Mutating a nanobody against a DUF1871 domain-containing protein

The target is a DUF1871 domain-containing protein from Bacillaceae.

Target sequence: MDKTVKLNIELGGILREWDPFAVGSDFYDTESADAIYAVHQLDDADQLAARIKEIYEFSFDAELSFENCRPIAVRLLQVKHHSACEL

Starting nanobody, numbered sequentially rather than by an antibody scheme: QVQLVESGGGLVQPGGSLRLSCAASGFTISSSLMGWFRQDPGKEREFVAALTGSGGRTAYADSVKGRFTISRDNAKNTLYLQMNNPKPEDTAVYYCARIGALYPGGSIDENHYWGQGTQVTVSS

Predicted starting complex, target first:
């Protein structure tokens, strides 16, 4: 399996598990795809958290605090950086 | 002050239909994530349906897909759940909610805004 595909599958699993509004893991496919793209563009946890907040608040018209988003951003970046260390 | 008042519950026969209403005040439902949940005695509330504020995207629990429809009337600031072909297992108290984000350690009971609920009973 291609390393990028494997990474994106892992990132998607984390985002589906997150379910920040408790409406089910299947509700977030578009937002998860946008968040995964952001993981590939950003290496700073604060910047990624802010982008995730923007993506989800725009899609759902619901408040999603920076403090809610930062832990998921840290976890996603840990997975990305770990994957980059694997040859 | 956020208020949600459900109505339209009652007794319905299997295969019939029933429409639940949820009148909202203190906020605008057309710019909020809204949903319906239901609860059996002694169990946690379970997700039934959600509707996004803008864009009008809907989601449904698998158990109600194809039978229930969530909708809203923005002029009346009212959310609806159309229950077609109800089954005995749909018997529950139905709650309207403005859906909020879960914080770490939080629950839907604490992070969502709830109405008082309306009983739906599907007879055999």
């Amino acid at each position: 399996m291609d390393k990028t595909v494997k990474l994106n599958i892992e990132l998607g699993g984390i985002l589906r598990e997150w379910d920040p509004f408790a409406v089910g893991s299947d509700f977030y496919d578009t937002e998860s795809a946008d968040a995964i793209y952001a993981v590939h563009q950003l290496d700073d946890a604060d910047q990624l958290a802010a982008r995730i907040k923007e993506i989800y608040e725009f899609s759902f018209d619901a408040e999603l605090s920076f403090e809610n988003c930062r832990p998921i951003a840290v976890r996603l970046l840990q997975v990305k950086h770990h994957s980059a260390c694997e040859l | 002050q956020v208020q949600l008042v459900e109505s339209g519950g009652g007794l319905v026969q299997p295969g019939g239909s029933l429409r639940l209403s949820c009148a909202a005040s203190g906020f605008t439902i057309s710019s909020s994530l809204m949903g319906w949940f239901r609860q059996d005695p002694g169990k946690e509330r379970e997700f039934v349906a959600a509707l996004t504020g803008s864009g009008g995207r809907t989601a449904y629990a698998d158990s109600v897909k194809g039978r229930f429809t969530i909708s809203r009337d923005n002029a009346k600031n009212t959310l609806y759940l159309q229950m077609n072909n109800p089954k005995p297992e749909d018997t529950a108290v139905y709650y309207c909610a403005r859906i909020g984000a879960l914080y770490p350690g939080g629950s839907i009971d604490e992070n969502h805004y709830w109405g008082q609920g309306t009983q739906v009973t599907v007879s055999s």

Nothing here is measured: all structures and all effects on binding are computed predictions.

Candidate 1. The binder receives G53N in CDR2 and H112Y in CDR3. G53 grazes the target's F60 and D61, and H112 grazes its F21. Carrying both mutations, the predicted complex appears less stable than the running best, which is still the starting design. N53 hydrogen-bonds to D61 and Y112 to the F21 backbone, but the binder's L33 loses its packing on target A62. The new polar bonds may not repay that disturbance.

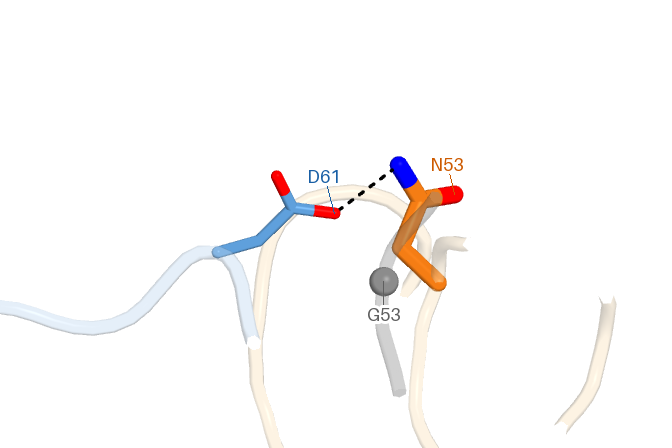
G53N beside target D61, with the old side chain in gray, the new one in orange and the target's residues in blue. Dashes in these pictures mark polar contacts in a single prediction; only those that persist from model to model count as bonds in the text.

Candidate 2. A50S and G53S add hydroxyl groups to CDR2, where A50 lightly touches target V23 and G53 lies near target F60 and D61. Together they sharply reduce predicted binding. No reliable bound arrangement emerges, so there are no contacts to show which serine is responsible.

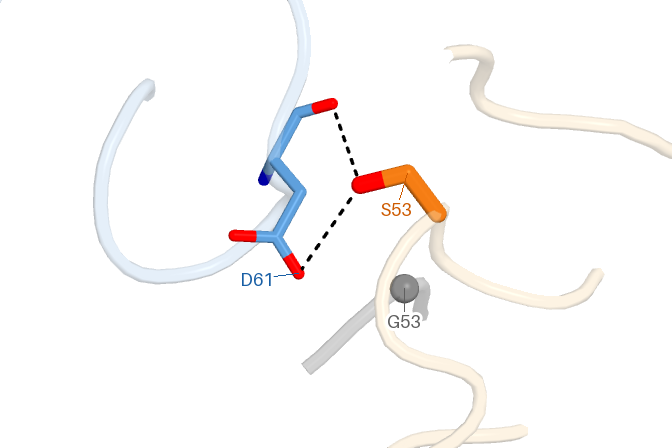
G53S with target D61.

Candidate 3. S54G removes a CDR2 side chain that hydrogen-bonds to target D61, a residue also held by the backbone at position 54. The computed outcome is a complex of about unchanged stability, and the mutation is not kept. G54 preserves the backbone bond, which suggests that the serine hydroxyl adds little.

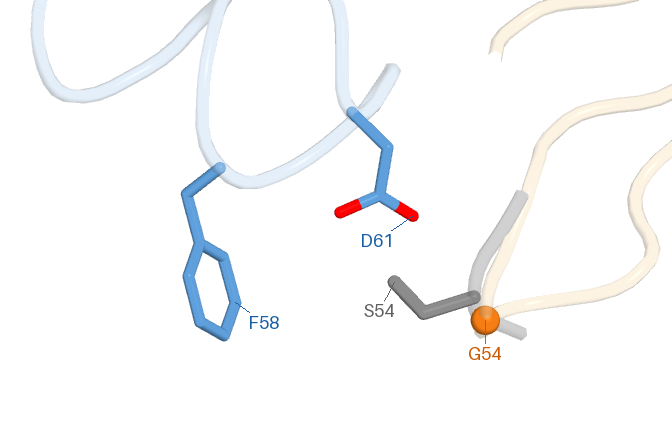
S54G with target F58 and D61.

Candidate 4. S32N in CDR1 is paired with H112F in CDR3. S32 brushes the target's F60 and D61, and H112 its F21. With this pair, the modelled complex appears more stable, and the candidate becomes the running best. N32 makes the same faint contacts and F112 adds one with target A22, while the binder's L102 and Y103 stop packing on target A22 and N68, respectively. These changes do not explain the gain, and neither mutation can be credited alone.

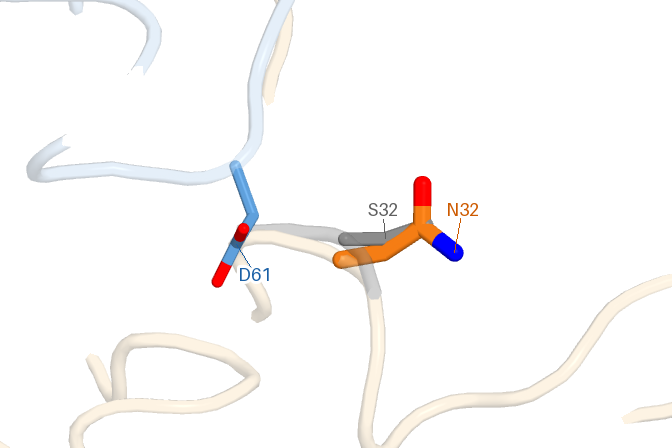
S32N with target D61.

Candidate 5. R57I replaces a CDR2 arginine that lies against target F27 and forms a salt bridge with target E31. Its predicted effect is a large loss of binding, and no convincing docked structure is found. Isoleucine is hydrophobic but short, branched and uncharged, so it probably cannot cover the ring as arginine does, and it offers the carboxylate nothing.

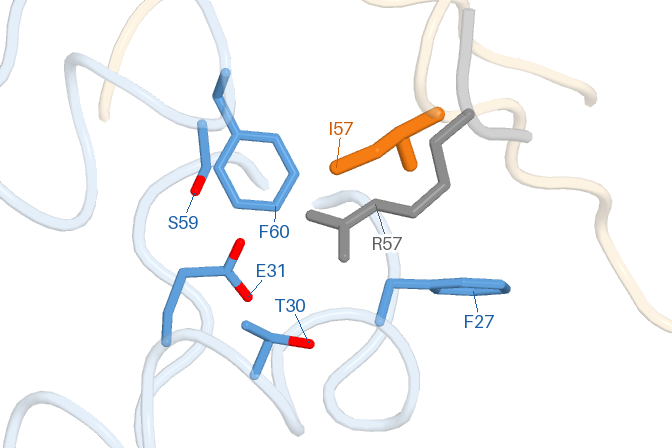
R57I with target F27, T30, E31, S59 and F60.

Candidate 6. L33E in CDR1 and A101R in CDR3 introduce charges. L33 rests on the target's F21 and F60, and A101 on its F21 and L64. The predicted outcome is a strongly destabilized complex, whose geometry is uncertain. Both sites face nonpolar side chains, so either mutation could be forcing a charge to shed water without gaining a partner.

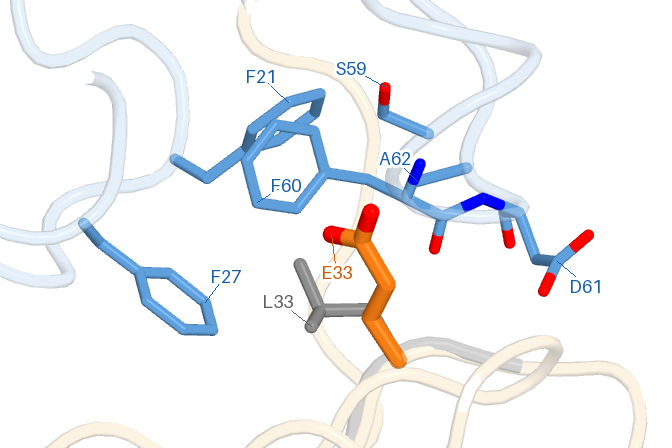
L33E laid onto the earlier design's pose, with target F21, F27, S59, F60, D61 and A62.

Candidate 7. R57G and T58S shorten neighboring CDR2 residues. R57 engages the target's F27 and E31, whereas T58 only skims F27. Carrying these mutations, the complex is predicted to be far less stable than the running best, and the binder finds no dependable placement. Losing the arginine's packing and salt bridge is the likelier cause, though T58S may contribute.

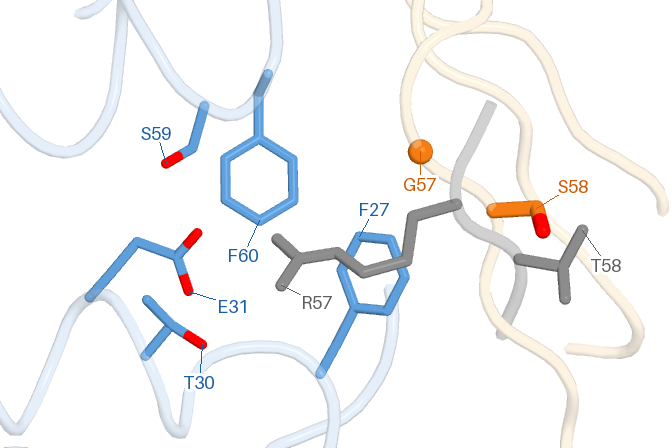
R57G and T58S with target F27, T30, E31, S59 and F60.

Candidate 8. T52A trims a CDR2 threonine that contacts both F27 and F60 of the target. The mutation reduces predicted binding. A52 scarcely reaches F27, and the binder's L33 also loses contact with F60. Threonine seems to fill a space by the two rings that alanine leaves partly empty.

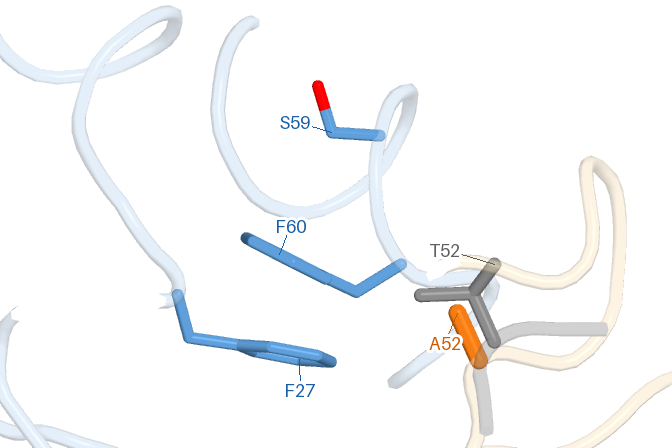
T52A with target F27, S59 and F60.

Candidate 9. T58P and A59P put consecutive prolines into CDR2, where T58 grazes target F27 and A59 packs against it. In the prediction, the pair destabilizes the complex. P59 still meets F27, P58 has no lasting contact, and the binder gains backbone bonds to target D61 and packing on target A22. However, its T52 and R57 come away from F27, and its A50 from target V23. Proline restricts the backbone and may be distorting this hydrophobic face.

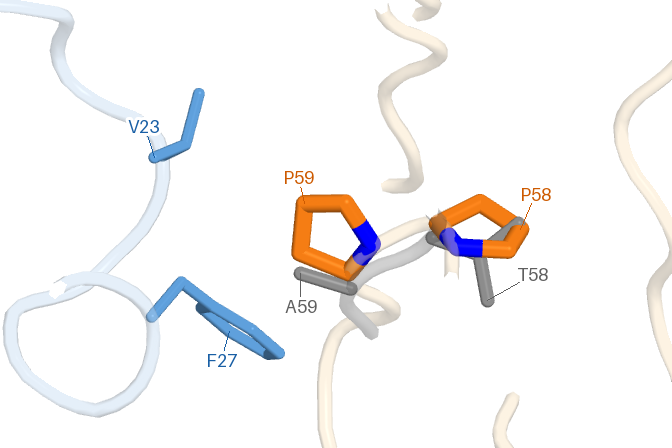
A59P and T58P with target V23 and F27.

Candidate 10. T52D in CDR2 comes with I99Y in CDR3. T52 sits against the target's F27 and F60, and I99 against its F21. With both in place, the computed complex is much less stable than the running best and has no well-defined structure. A carboxylate beside aromatic rings and a bulky tyrosine in an isoleucine's space are both plausible causes.

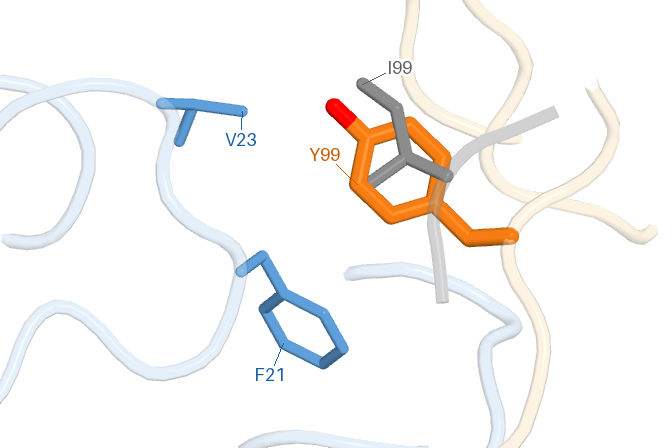
I99Y with target F21 and V23.

Candidate 11. L102K changes a CDR3 residue whose backbone hydrogen-bonds to target P20 and N68. What it does is boost predicted binding, and it joins the running best. K102 keeps the P20 bond and loses the one to N68, while packing on target D19 and P20 and hydrogen-bonding to the D19 backbone. The binder's L33 regains a backbone bond with target D61, although its A101 leaves target F21. A long side chain with a polar tip seems to suit this site better than leucine.

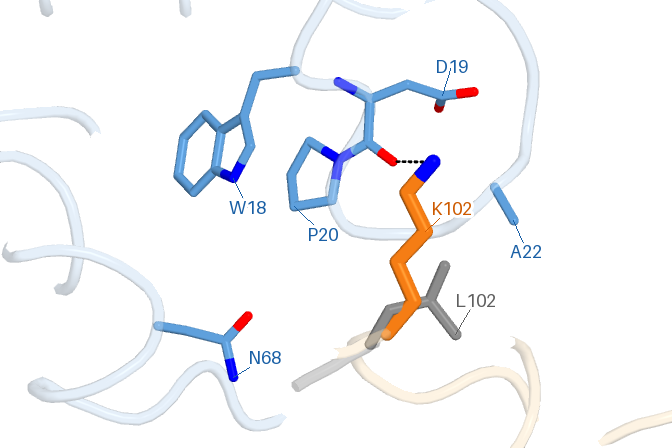
L102K with target W18, D19, P20, A22 and N68.

Candidate 12. R57G, now on its own, removes the side chain that spans target F27 and E31. The modelled outcome is a less stable complex. G57 has no persistent contact, and the binder's S54 and K102 each lose a hydrogen bond, to target D61 and D19 respectively. New backbone bonds elsewhere and the return of binder A101 to target F21 do not compensate. As with isoleucine, the result suggests that arginine's combination of reach and charge matters here.

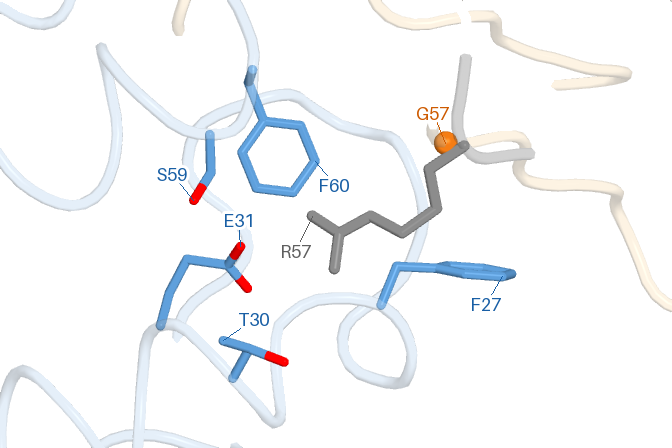
R57G with target F27, T30, E31, S59 and F60.

Candidate 13. S54L in CDR2 is combined with G100P in CDR3. S54 hydrogen-bonds to target D61, and G100 lightly touches target P20 and F21. Carrying the two, the predicted complex appears far less stable than the running best, with no trustworthy binding geometry. Since the serine hydroxyl was dispensable, its loss is an unlikely explanation. Leucine may sit badly beside the aspartate, or proline may bend CDR3 out of shape.

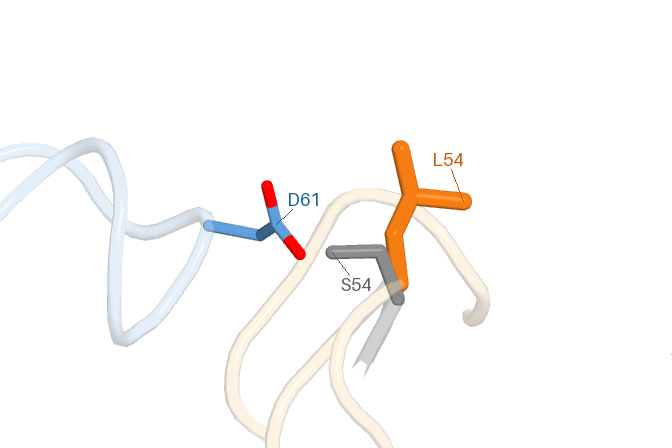
S54L with target D61.

Candidate 14. L33H in CDR1 accompanies F112Y in CDR3. L33 nestles among the target's F21, F60 and A62 and shares a backbone bond with its D61, while F112 brushes its F21 and A22. The pair greatly reduces predicted binding and leaves the binder's position unresolved. A polar imidazole may fit poorly in the leucine's nonpolar site, but tyrosine at 112 was also present in the weaker candidate 1.

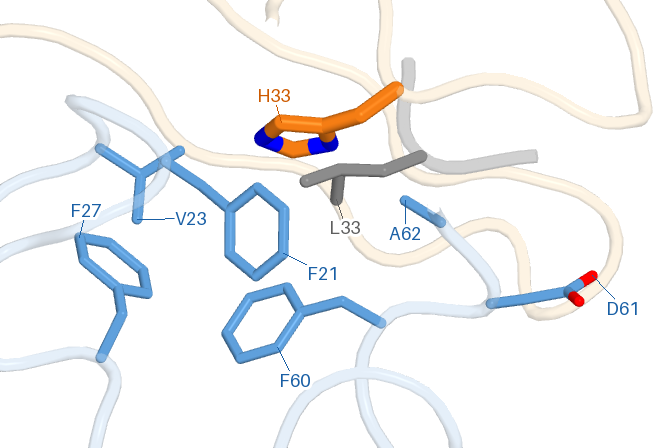
L33H with target F21, V23, F27, F60, D61 and A62.

Candidate 15. L33I moves the branch point of the CDR1 side chain facing target F21, F60 and A62, and T58P replaces a CDR2 residue at the edge of target F27. The computed outcome is severe destabilization, without a credible docked model. Isoleucine is as hydrophobic as leucine, so shape may matter at 33, although the proline could also be responsible.

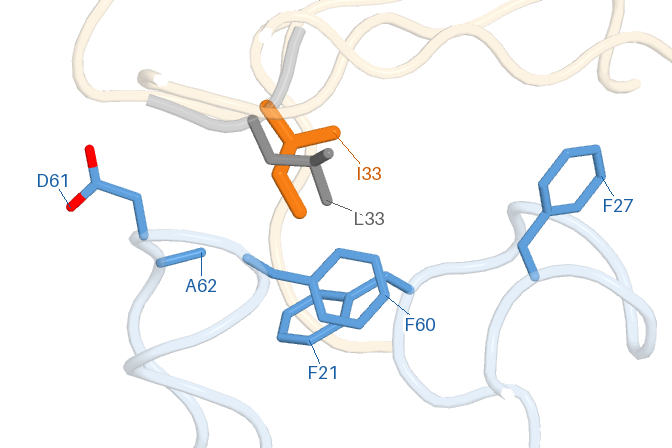
L33I with target F21, F27, F60, D61 and A62.

Candidate 16. L33Y enlarges the residue packed on target F21, F60 and A62, while F112L removes a ring that grazes target F21 and A22. With these mutations, the complex is expected to be much less stable than the running best, and no clear binding mode appears. Tyrosine may be too large for the site. Every replacement of L33 has fared very badly, though always alongside a second mutation.

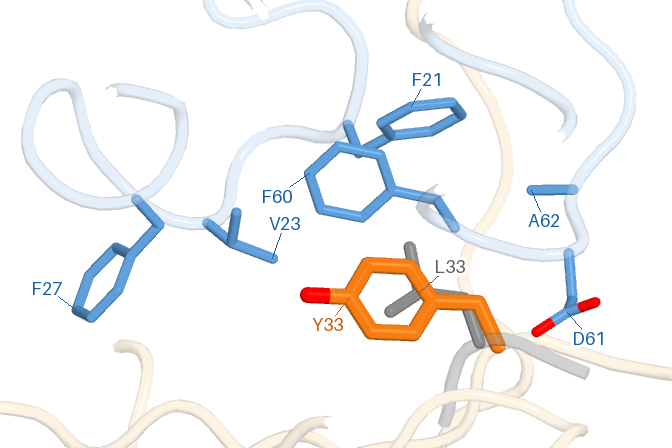
L33Y with target F21, V23, F27, F60, D61 and A62.

Candidate 17. T52A is paired with Y103F in CDR3. T52 contacts the target's F27 and F60, and Y103 lies on its N68. Together they lower predicted binding. F103 still packs on N68, but A52 retains only F60. The binder's R57 gains a bond to the F27 backbone, while its K102 loses the bond to target D19 and its packing on target P20. The earlier result for T52A alone makes the missing threonine bulk a likely cause.

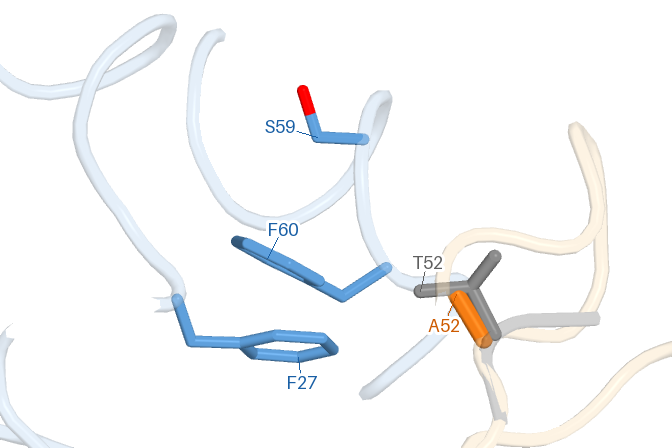
T52A with target F27, S59 and F60.

Candidate 18. G53D places a carboxylate on the CDR2 glycine that skims target F60 and D61. The predicted outcome is a greatly destabilized complex. D53 presses against D61, bringing two negative charges together. The binder's L33 loses both its backbone bond with D61 and its packing on target A62, and new bonds from CDR3 to target E63 and N68 do not make up for it. Repulsion probably contributes, and the results with asparagine and serine hint that any side chain is awkward here.

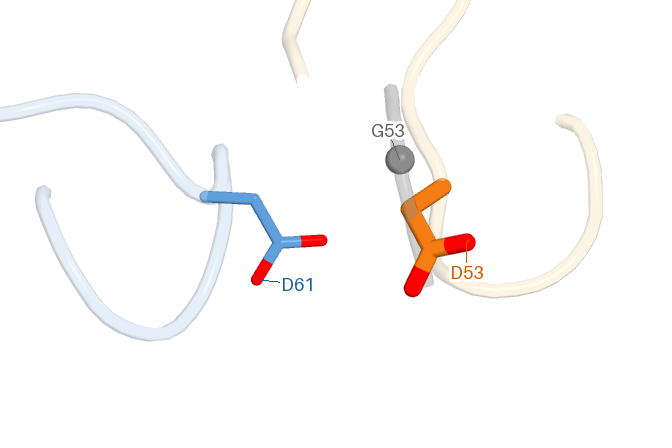
G53D with target D61.

Candidate 19. S54R in CDR2 is combined with G100S in CDR3. S54 hydrogen-bonds to target D61, and G100 grazes target P20 and F21. Carrying both, the predicted complex appears more stable, and the candidate becomes the running best. R54 keeps the backbone bond to D61, adds a salt bridge to it, packs on D61 and target F58, and hydrogen-bonds to the F58 backbone. S100 only brushes target F21 and E63. The binder's R57 gains bonds to target F27 and S59, its A101 returns to F21, and its D62 is no longer close to the like-charged target D26, while its K102 gives up the bonds to target D19 and P20. Pairing arginine with D61 is an attractive explanation, but G100S may share the credit.

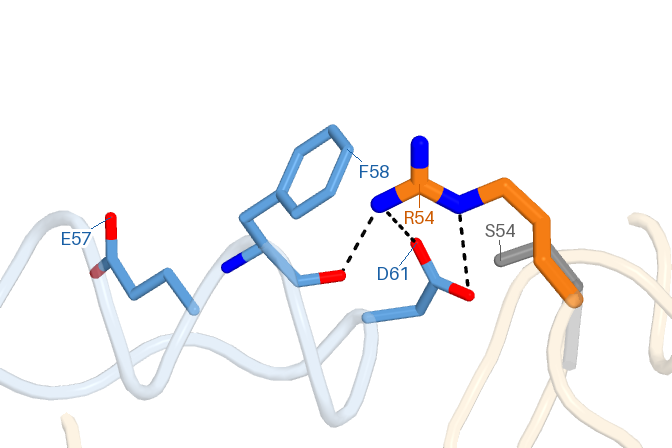
S54R with target E57, F58 and D61.

The best design overall is candidate 19, which carries S32N, S54R, G100S, L102K and H112F. It is predicted to bind far better than the starting design, and its interface is modelled with confidence.

Final sequence: QVQLVESGGGLVQPGGSLRLSCAASGFTISSNLMGWFRQDPGKEREFVAALTGRGGRTAYADSVKGRFTISRDNAKNTLYLQMNNPKPEDTAVYYCARISAKYPGGSIDENFYWGQGTQVTVSS

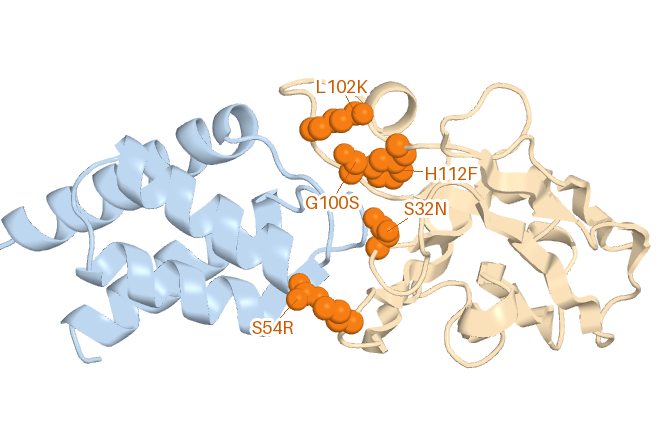
The whole final complex, with the target in pale blue, the binder in pale orange and the side chains that differ from the start as orange spheres.

The predictions favor a binder that covers the target's hydrophobic patch with closely fitting side chains. L33 meets target F21, F60 and A62, T52 meets F27 and F60, and A59 meets F27. Binder I99 and A101 cover target F21, with A101 also on L64, while binder F47 and A50 cover target V23.

Around this patch, the predictions favor long, positively charged side chains. R57 lies on target F27 and pairs with E31, and R54 pairs with target D61. Lysine is preferred to leucine at 102, although its partner shifts from target D19 and P20 to E63 in the final model. Backbone hydrogen bonds complete the fit, from binder L33 and R54 to target D61 and from binder A101 to target E63, S65 and N68. N32, S100 and F112 arrive in favorable pairs, but their individual value is unknown.

The clearest things to avoid, as predicted by single mutations, are an acid at 53 beside target D61, loss of the arginine at 57, and shrinking T52 to alanine. Paired mutations argue more tentatively for keeping leucine at 33 and glycine at 53, and against charges facing the hydrophobic patch or prolines at 58, 59 and 100.